Substitutions in a minibinder against a Leptospira YhgA-like protein

Target, a putative transposase with a YhgA-like domain: MNGVELKEKLESITLQVTLGVVQRIREGDLEFITHLPGLFSLLLEIEEESKRVAILRKLLLYIYWVRDYKPSELKGILQRSNLDEYKELIVTTAQRLISEGIQQGIEKGKLEDARKMLAKGIDLKTVLEITGLTEKTLKEHGIDVRL

Starting minibinder, 88 residues: SEEERELAAFRASLSPDAKKIFDKLMKVVKGGKDTKKAMALFAALFSQISKDTDKKPDNDKENDFVFIKQIDVMNKIYQTIKENEAAN

A model of the two together, with the target as the first chain:
Amino acid sequence: MNGVELKEKLESITLQVTLGVVQRIREGDLEFITHLPGLFSLLLEIEEESKRVAILRKLLLYIYWVRDYKPSELKGILQRSNLDEYKELIVTTAQRLISEGIQQGIEKGKLEDARKMLAKGIDLKTVLEITGLTEKTLKEHGIDVRL
Amino acid sequence: SEEERELAAFRASLSPDAKKIFDKLMKVVKGGKDTKKAMALFAALFSQISKDTDKKPDNDKENDFVFIKQIDVMNKIYQTIKENEAAN
């Protein structure tokens, strides 16, 4: 198989699996869980392990974001897909989501504090020092720094 | 509208190559009739987004969440194509 044929196969497999997940993720739990092992098993046709892992990681992250599956349920899917060697990816993906949710909550709190301080007339330099935010971050979230 | 703002943000997140595909896709989707061409362009856009995401550093957690947000919009576009397909 030459380099062009290998690239075309990788793109086809990636498309089939991703579209399959996207098309079915709004189905009922039983329907989605029933089809998922067949979709994931297509990843075994990807010869380059680093690319297989990268795609699987993105799909697991997306599934976790959209649905509320438990890690044990996703581990079972990997077993039925002959992808059990990647079960640690389920744990690391869940940890990424928890870490991002905590960080977003902390940032949201700091942004609200900054908004209140500026509204009370506290100078921008002091607000940035207290909150640890940047002027860029305040502007990106629609906070008027000239008030 | 909220949908227009969401699509604009999505477009802004795309590479130049992905933007070209997206613009072609949205023209065909707005027409509502050539759903086979719309699906082919959707597949091409998805492939390009995947390639663009793979080029970024793996240890950048923000890249993962940009991808998730992009996939959410792609899912909505896909549903529109399927609705148009059913209407034809």

The site was largely helical. Binder helix 3 lay against target Leu15, Thr18 and Leu19, while helix 4 covered target Leu61, Tyr62 and Trp65, near the basic Lys58 and Arg96. All structures and effects were computed predictions, and real binding may differ. Each step modified the template, meaning the best design so far, and was compared with it.

In step 1, p.Asp72Leu/p.Asn75Tyr was predicted to weaken binding and was dropped. On binder helix 4, Asp72 had grazed target Tyr62, Trp65 and Val66, and Asn75 had rested against target Val22. The variant could not be placed reliably, and neither substitution could be singled out.

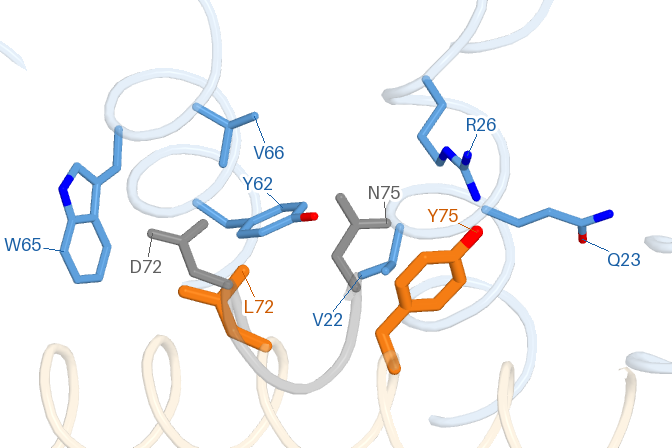
The p.Asp72Leu/p.Asn75Tyr substitutions, with old side chains gray, new ones orange, and target residues including Val22, Tyr62 and Trp65 blue. In every panel, a dashed line is a polar contact in that particular model; the discussion ignores those that don't recur across predictions.

Step 2, p.Phe42Ala/p.Phe46His/p.Asp58Asn, scored below the template. The two helix 3 phenylalanines had covered target Leu15, Thr18 and Leu19, whereas binder loop residue Asp58 scarcely reached target Arg96. Loss of hydrophobic cover was a plausible cause, although no dependable pose emerged to support it.

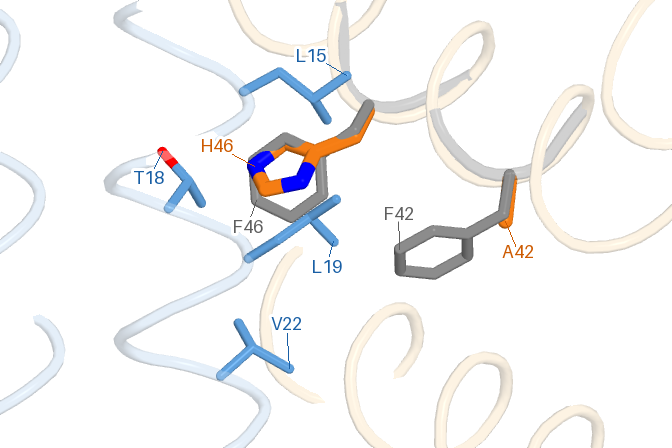
The p.Phe42Ala/p.Phe46His substitutions laid onto the template pose, beside target Leu15, Thr18, Leu19 and Val22.

In step 3, p.Phe42Tyr/p.Asp54Gln/p.Phe65Met was predicted to be neutral and was not retained. Binder Tyr42 still met target Leu19, and Gln54 only brushed the target. Binder Met65 kept target Trp65 and Glu100 but lost Leu97. Positions 42 and 65 thus appeared to accept other bulky side chains.

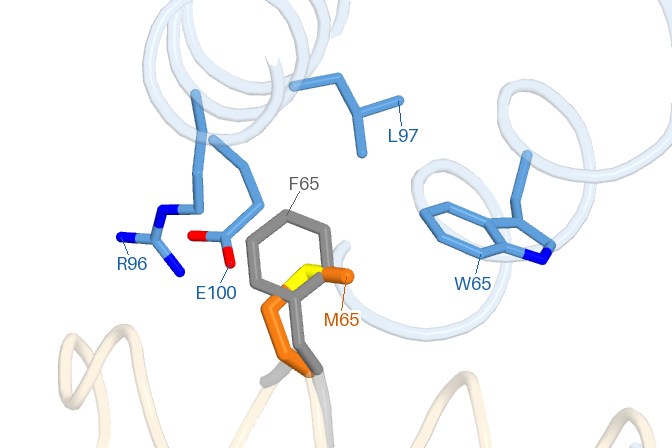
The p.Phe65Met substitution near target Trp65, Arg96, Leu97 and Glu100.

Step 4, p.Ile71Leu, was predicted to strengthen binding and was carried forward. Isoleucine had contacted target Tyr62, while leucine also reached Thr18 and Val22. Moving the branch point outward probably let this helix 4 side chain bridge the site better. Binder Phe46 additionally gained target Leu19 and Val22.

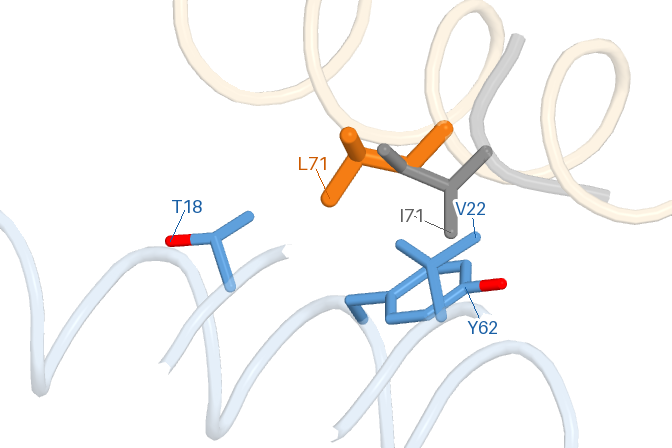
The p.Ile71Leu substitution among target Thr18, Val22 and Tyr62.

In step 5, p.Lys61Gln/p.Ile68Tyr was predicted to be deleterious. Binder Lys61 had hardly engaged target Arg96, but binder Ile68 had nestled against target Leu61, Tyr62 and Trp65. Tyrosine may have been too large there, though the paired change and an uncertain pose left this unresolved.

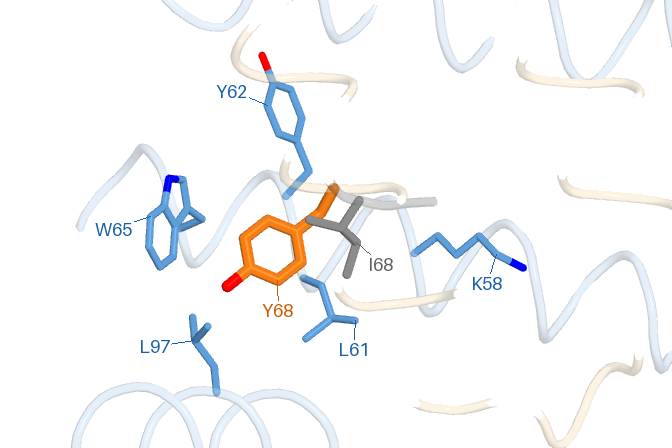
The p.Ile68Tyr substitution beside target Leu61, Tyr62 and Trp65.

Step 6, p.Ser50Ile, scored far above the template and replaced it. The small, polar serine on helix 3 had only skimmed target Thr14. Isoleucine lay against target Thr14, Leu15 and Thr18, presumably burying the leucine and the threonine methyl groups.

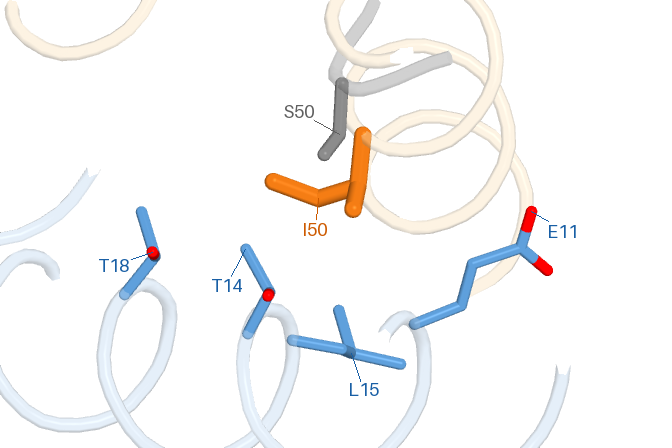
The p.Ser50Ile substitution facing target Glu11, Thr14, Leu15 and Thr18.

In step 7, p.Asn75Ile was predicted to weaken binding greatly. In this template, binder Asn75 formed hydrogen bonds with target Arg26 and the backbone of target Val22, and touched target Ile25. A branched hydrocarbon probably suited this partly polar spot poorly, and the variant had no reliable placement.

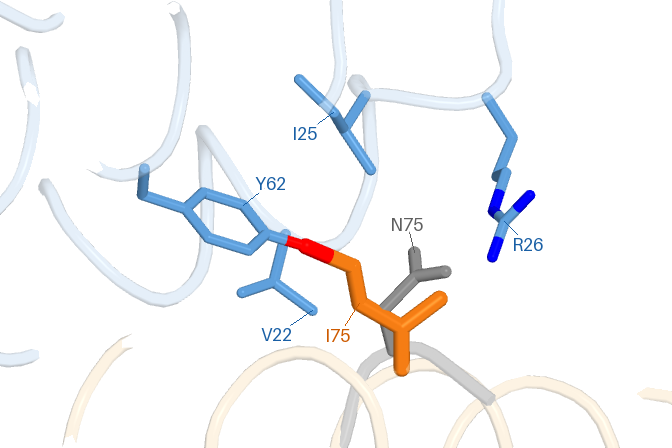
The p.Asn75Ile substitution near target Val22, Ile25 and Arg26.

Step 8, p.Phe67Ile, scored below the template. The ring on helix 4 had spanned target Thr18 and Lys58, whereas isoleucine reached only Lys58, and binder Ile50 lost target Leu15. A broad ring may better cover the hydrocarbon stem of that lysine.

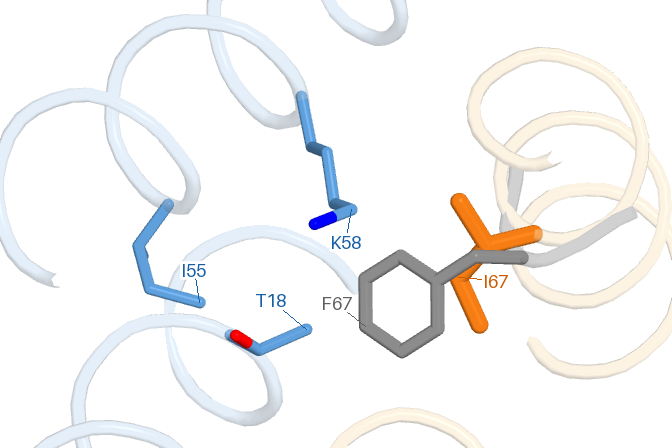
The p.Phe67Ile substitution with target Thr18, Ile55 and Lys58.

In step 9, p.Asn59Glu/p.Asp64Ala/p.Phe67His was predicted to be deleterious. Binder Glu59 gained a salt bridge to target Lys58, but Ala64 gave up those to target Arg57 and Arg96, and binder His67 fell short of target Thr18. Either loss could have outweighed the new charge pair.

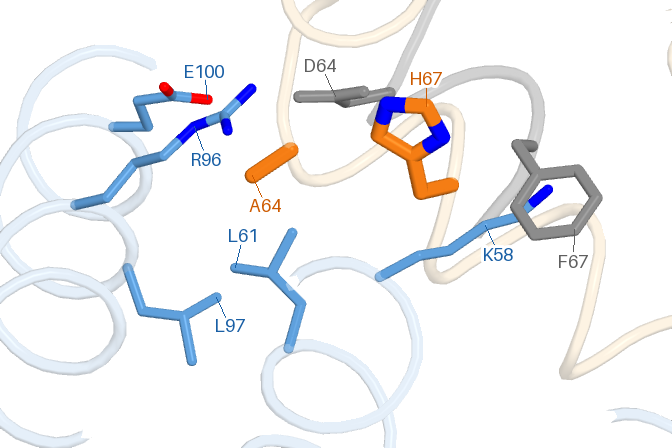
The p.Asp64Ala/p.Phe67His substitutions near target Lys58, Leu61 and Arg96, with the old binder laid onto the new pose.

Step 10, p.Asp58Phe, scored level with the template, which was kept. This loop position lost its salt bridge to target Lys51 but preserved contact with target Ala54 and a backbone hydrogen bond to target Arg57. A new salt bridge from binder Asp64 to target Lys58 may have compensated.

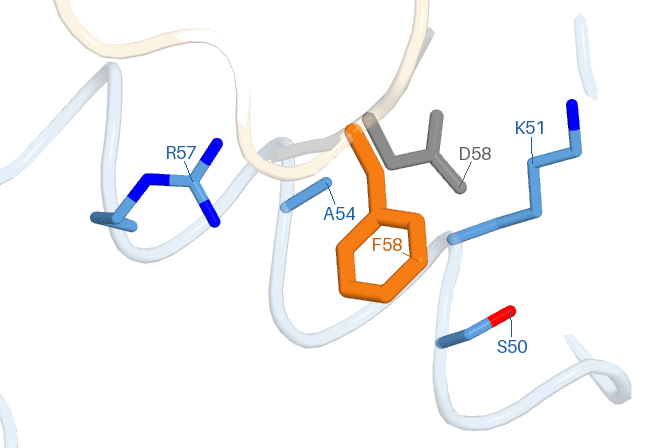
The p.Asp58Phe substitution beside target Lys51, Ala54 and Arg57.

In step 11, p.Gln79Arg was predicted to be neutral and was set aside. Glutamine had made no consistent contact. Arginine reached target Arg26, but the added packing was perhaps offset by repulsion between the positive charges.

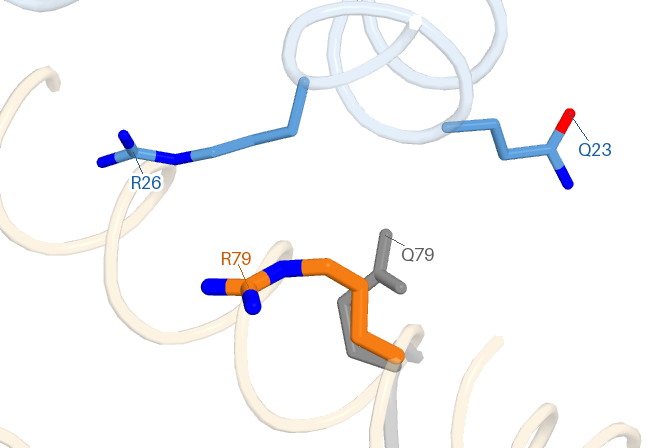
The p.Gln79Arg substitution near target Gln23 and Arg26.

Step 12, p.Asn75Phe, scored far below the template. The ring touched target Val22, Gln23 and Arg26 without the former hydrogen bonds. The binder also shifted, separating its Phe46 from target Leu19 and Val22 and its Ile50 from target Leu15. Bulk on helix 4 therefore seemed to disturb packing by helix 3.

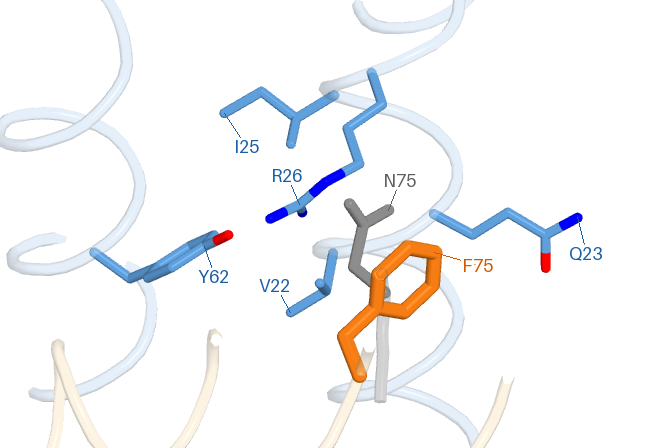
The p.Asn75Phe substitution among target Val22, Gln23, Ile25 and Arg26.

In step 13, p.Ile50Leu/p.Lys61Arg/p.Leu71Pro was predicted to be strongly deleterious. Binder Leu71 had bridged target Thr18, Val22 and Tyr62. Proline lacks the backbone hydrogen that a helix needs, making it a likelier cause than the two conservative substitutions, but it was not tested alone and the pose was unresolved.

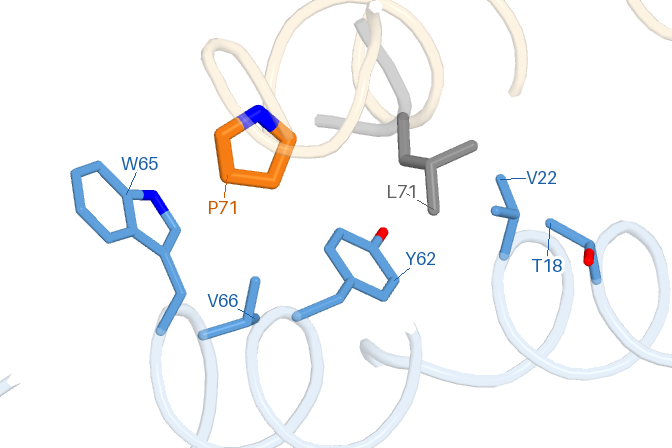
The p.Leu71Pro substitution laid onto the template pose, near target Thr18, Val22 and Tyr62.

Step 14, p.Asp64Pro, was predicted to weaken binding. Aspartate had paired with target Arg57 and Arg96 and lain against target Lys58 and Leu61, while proline met only target Glu100. As in step 9, removing an acid from basic surroundings appeared costly, though proline may also have altered the backbone.

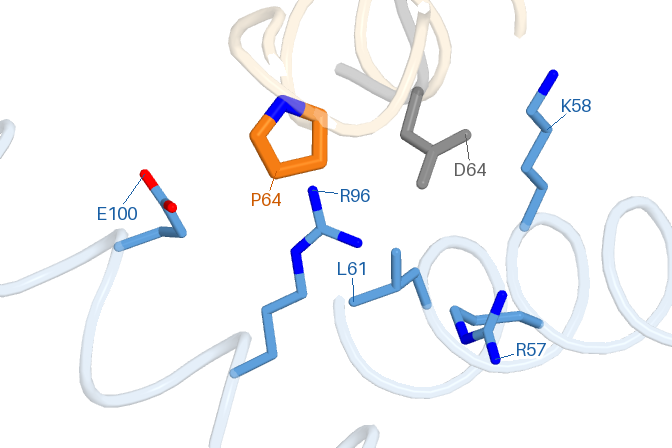
The p.Asp64Pro substitution with target Arg57, Lys58, Arg96 and Glu100.

In step 15, p.Phe46Leu/p.Asp72Ile was predicted to be beneficial and became the template. Binder Leu46 retained target Leu15, Thr18 and Leu19 but released Val22. Position 72 exchanged a salt bridge with target Arg26 for nonpolar contact with target Tyr62, Trp65 and Val66. Covering that patch could explain the gain, although the substitutions were not separated. Leucine at 72 had accompanied a decline in step 1, possibly because of the tyrosine at 75.

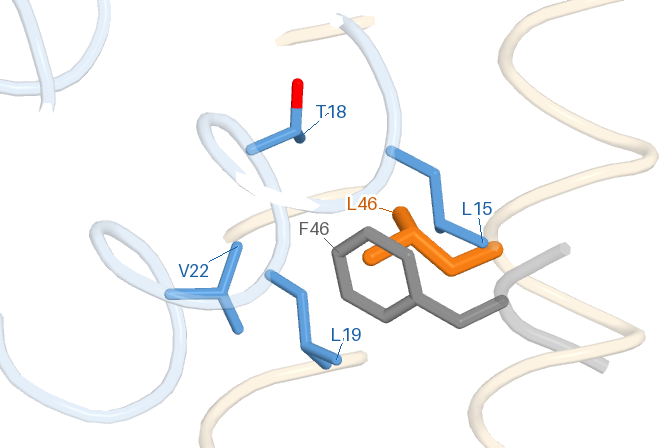
The p.Phe46Leu substitution facing target Leu15, Thr18, Leu19 and Val22.

Step 16, p.Phe67Trp, scored about the same as the template and was not adopted. Tryptophan kept target Lys58, hydrogen-bonded to its backbone and reached target Thr18. Losses elsewhere, including the salt bridge from binder Asp64 to target Lys58, may have cancelled these gains.

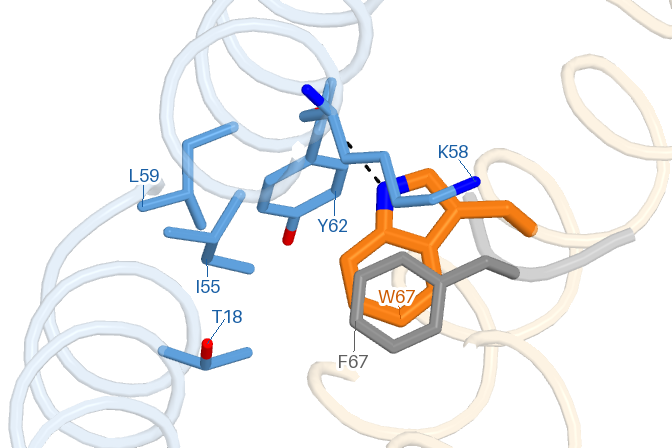
The p.Phe67Trp substitution near target Thr18, Ile55, Lys58 and Tyr62.

In step 17, p.Asp54Tyr/p.Ile68Val/p.Tyr78Gln was predicted to strengthen binding, and all three were kept. Position 54 traded a salt bridge with target Lys51 for packing against target Leu10, Thr14 and Lys51, plus a hydrogen bond to Thr14. Binder Val68 still met target Leu61, Tyr62 and Trp65, and binder Gln78 still met target Gln23. The new tyrosine changed contacts most, but its contribution was not isolated.

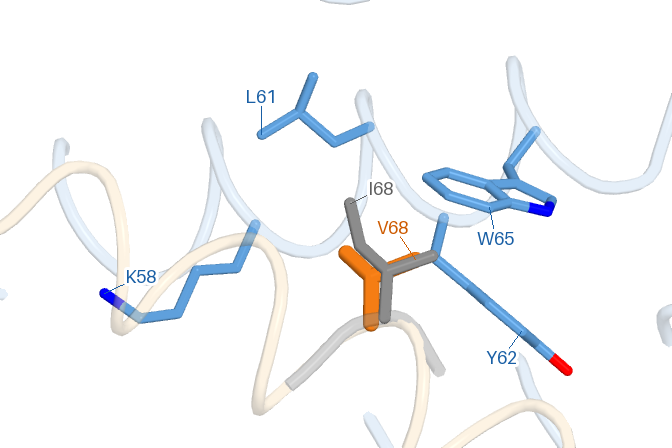
The p.Ile68Val substitution beside target Leu61, Tyr62 and Trp65.

Step 18, p.Asn75Gln, was predicted to be neutral, leaving the template unchanged. Glutamine rested against target Val22, Ile25 and Arg26 without asparagine's hydrogen bonds. Those particular bonds therefore seemed less important than having a slim, polar side chain here.

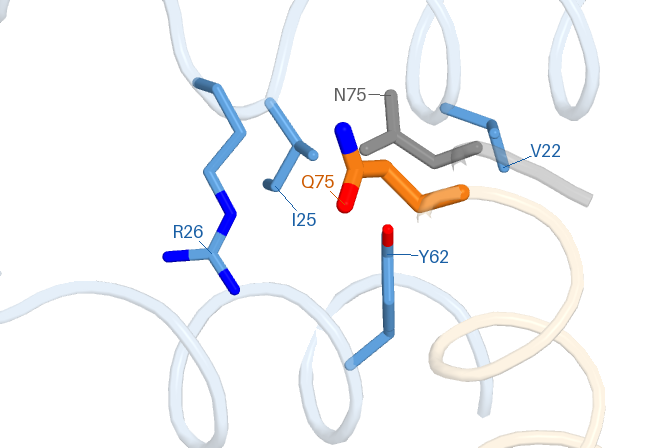
The p.Asn75Gln substitution with target Val22, Ile25 and Arg26.

The best design came from step 17, carried p.Phe46Leu/p.Ser50Ile/p.Asp54Tyr/p.Ile68Val/p.Ile71Leu/p.Asp72Ile/p.Tyr78Gln, and scored far above the start, with a confidently predicted interface.

Its sequence: SEEERELAAFRASLSPDAKKIFDKLMKVVKGGKDTKKAMALFAALLSQIIKDTYKKPDNDKENDFVFVKQLIVMNKIQQTIKENEAAN

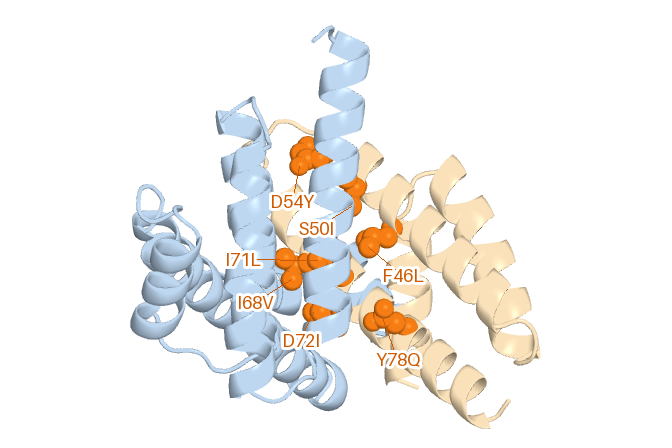
The final complex, with the target pale blue, the binder pale orange and side chains that differ from the start as orange spheres.

Overall, the predictions favored nonpolar cover from both binder helices. The clearest gains came from isoleucine at binder position 50, against target Thr14 and Leu15, and leucine at 71, between target Thr18, Val22 and Tyr62. In combinations, they also favored leucine at 46, tyrosine at 54, and compact aliphatic residues at 68 and 72 against target Tyr62 and Trp65. Bulky residues at binder positions 42 and 65 completed this surface.

Around it, the predictions preferred a large aromatic ring at binder position 67 against target Lys58, aspartate at 64 near target Arg57 and Arg96, and an amide at 75 beside target Val22 and Arg26. They disfavored hydrophobic or aromatic residues at 75, smaller side chains at 67 and proline in helix 4. Less certainly, they also disfavored tyrosine at 68 and the removal of hydrophobic bulk from 42 and 46 together.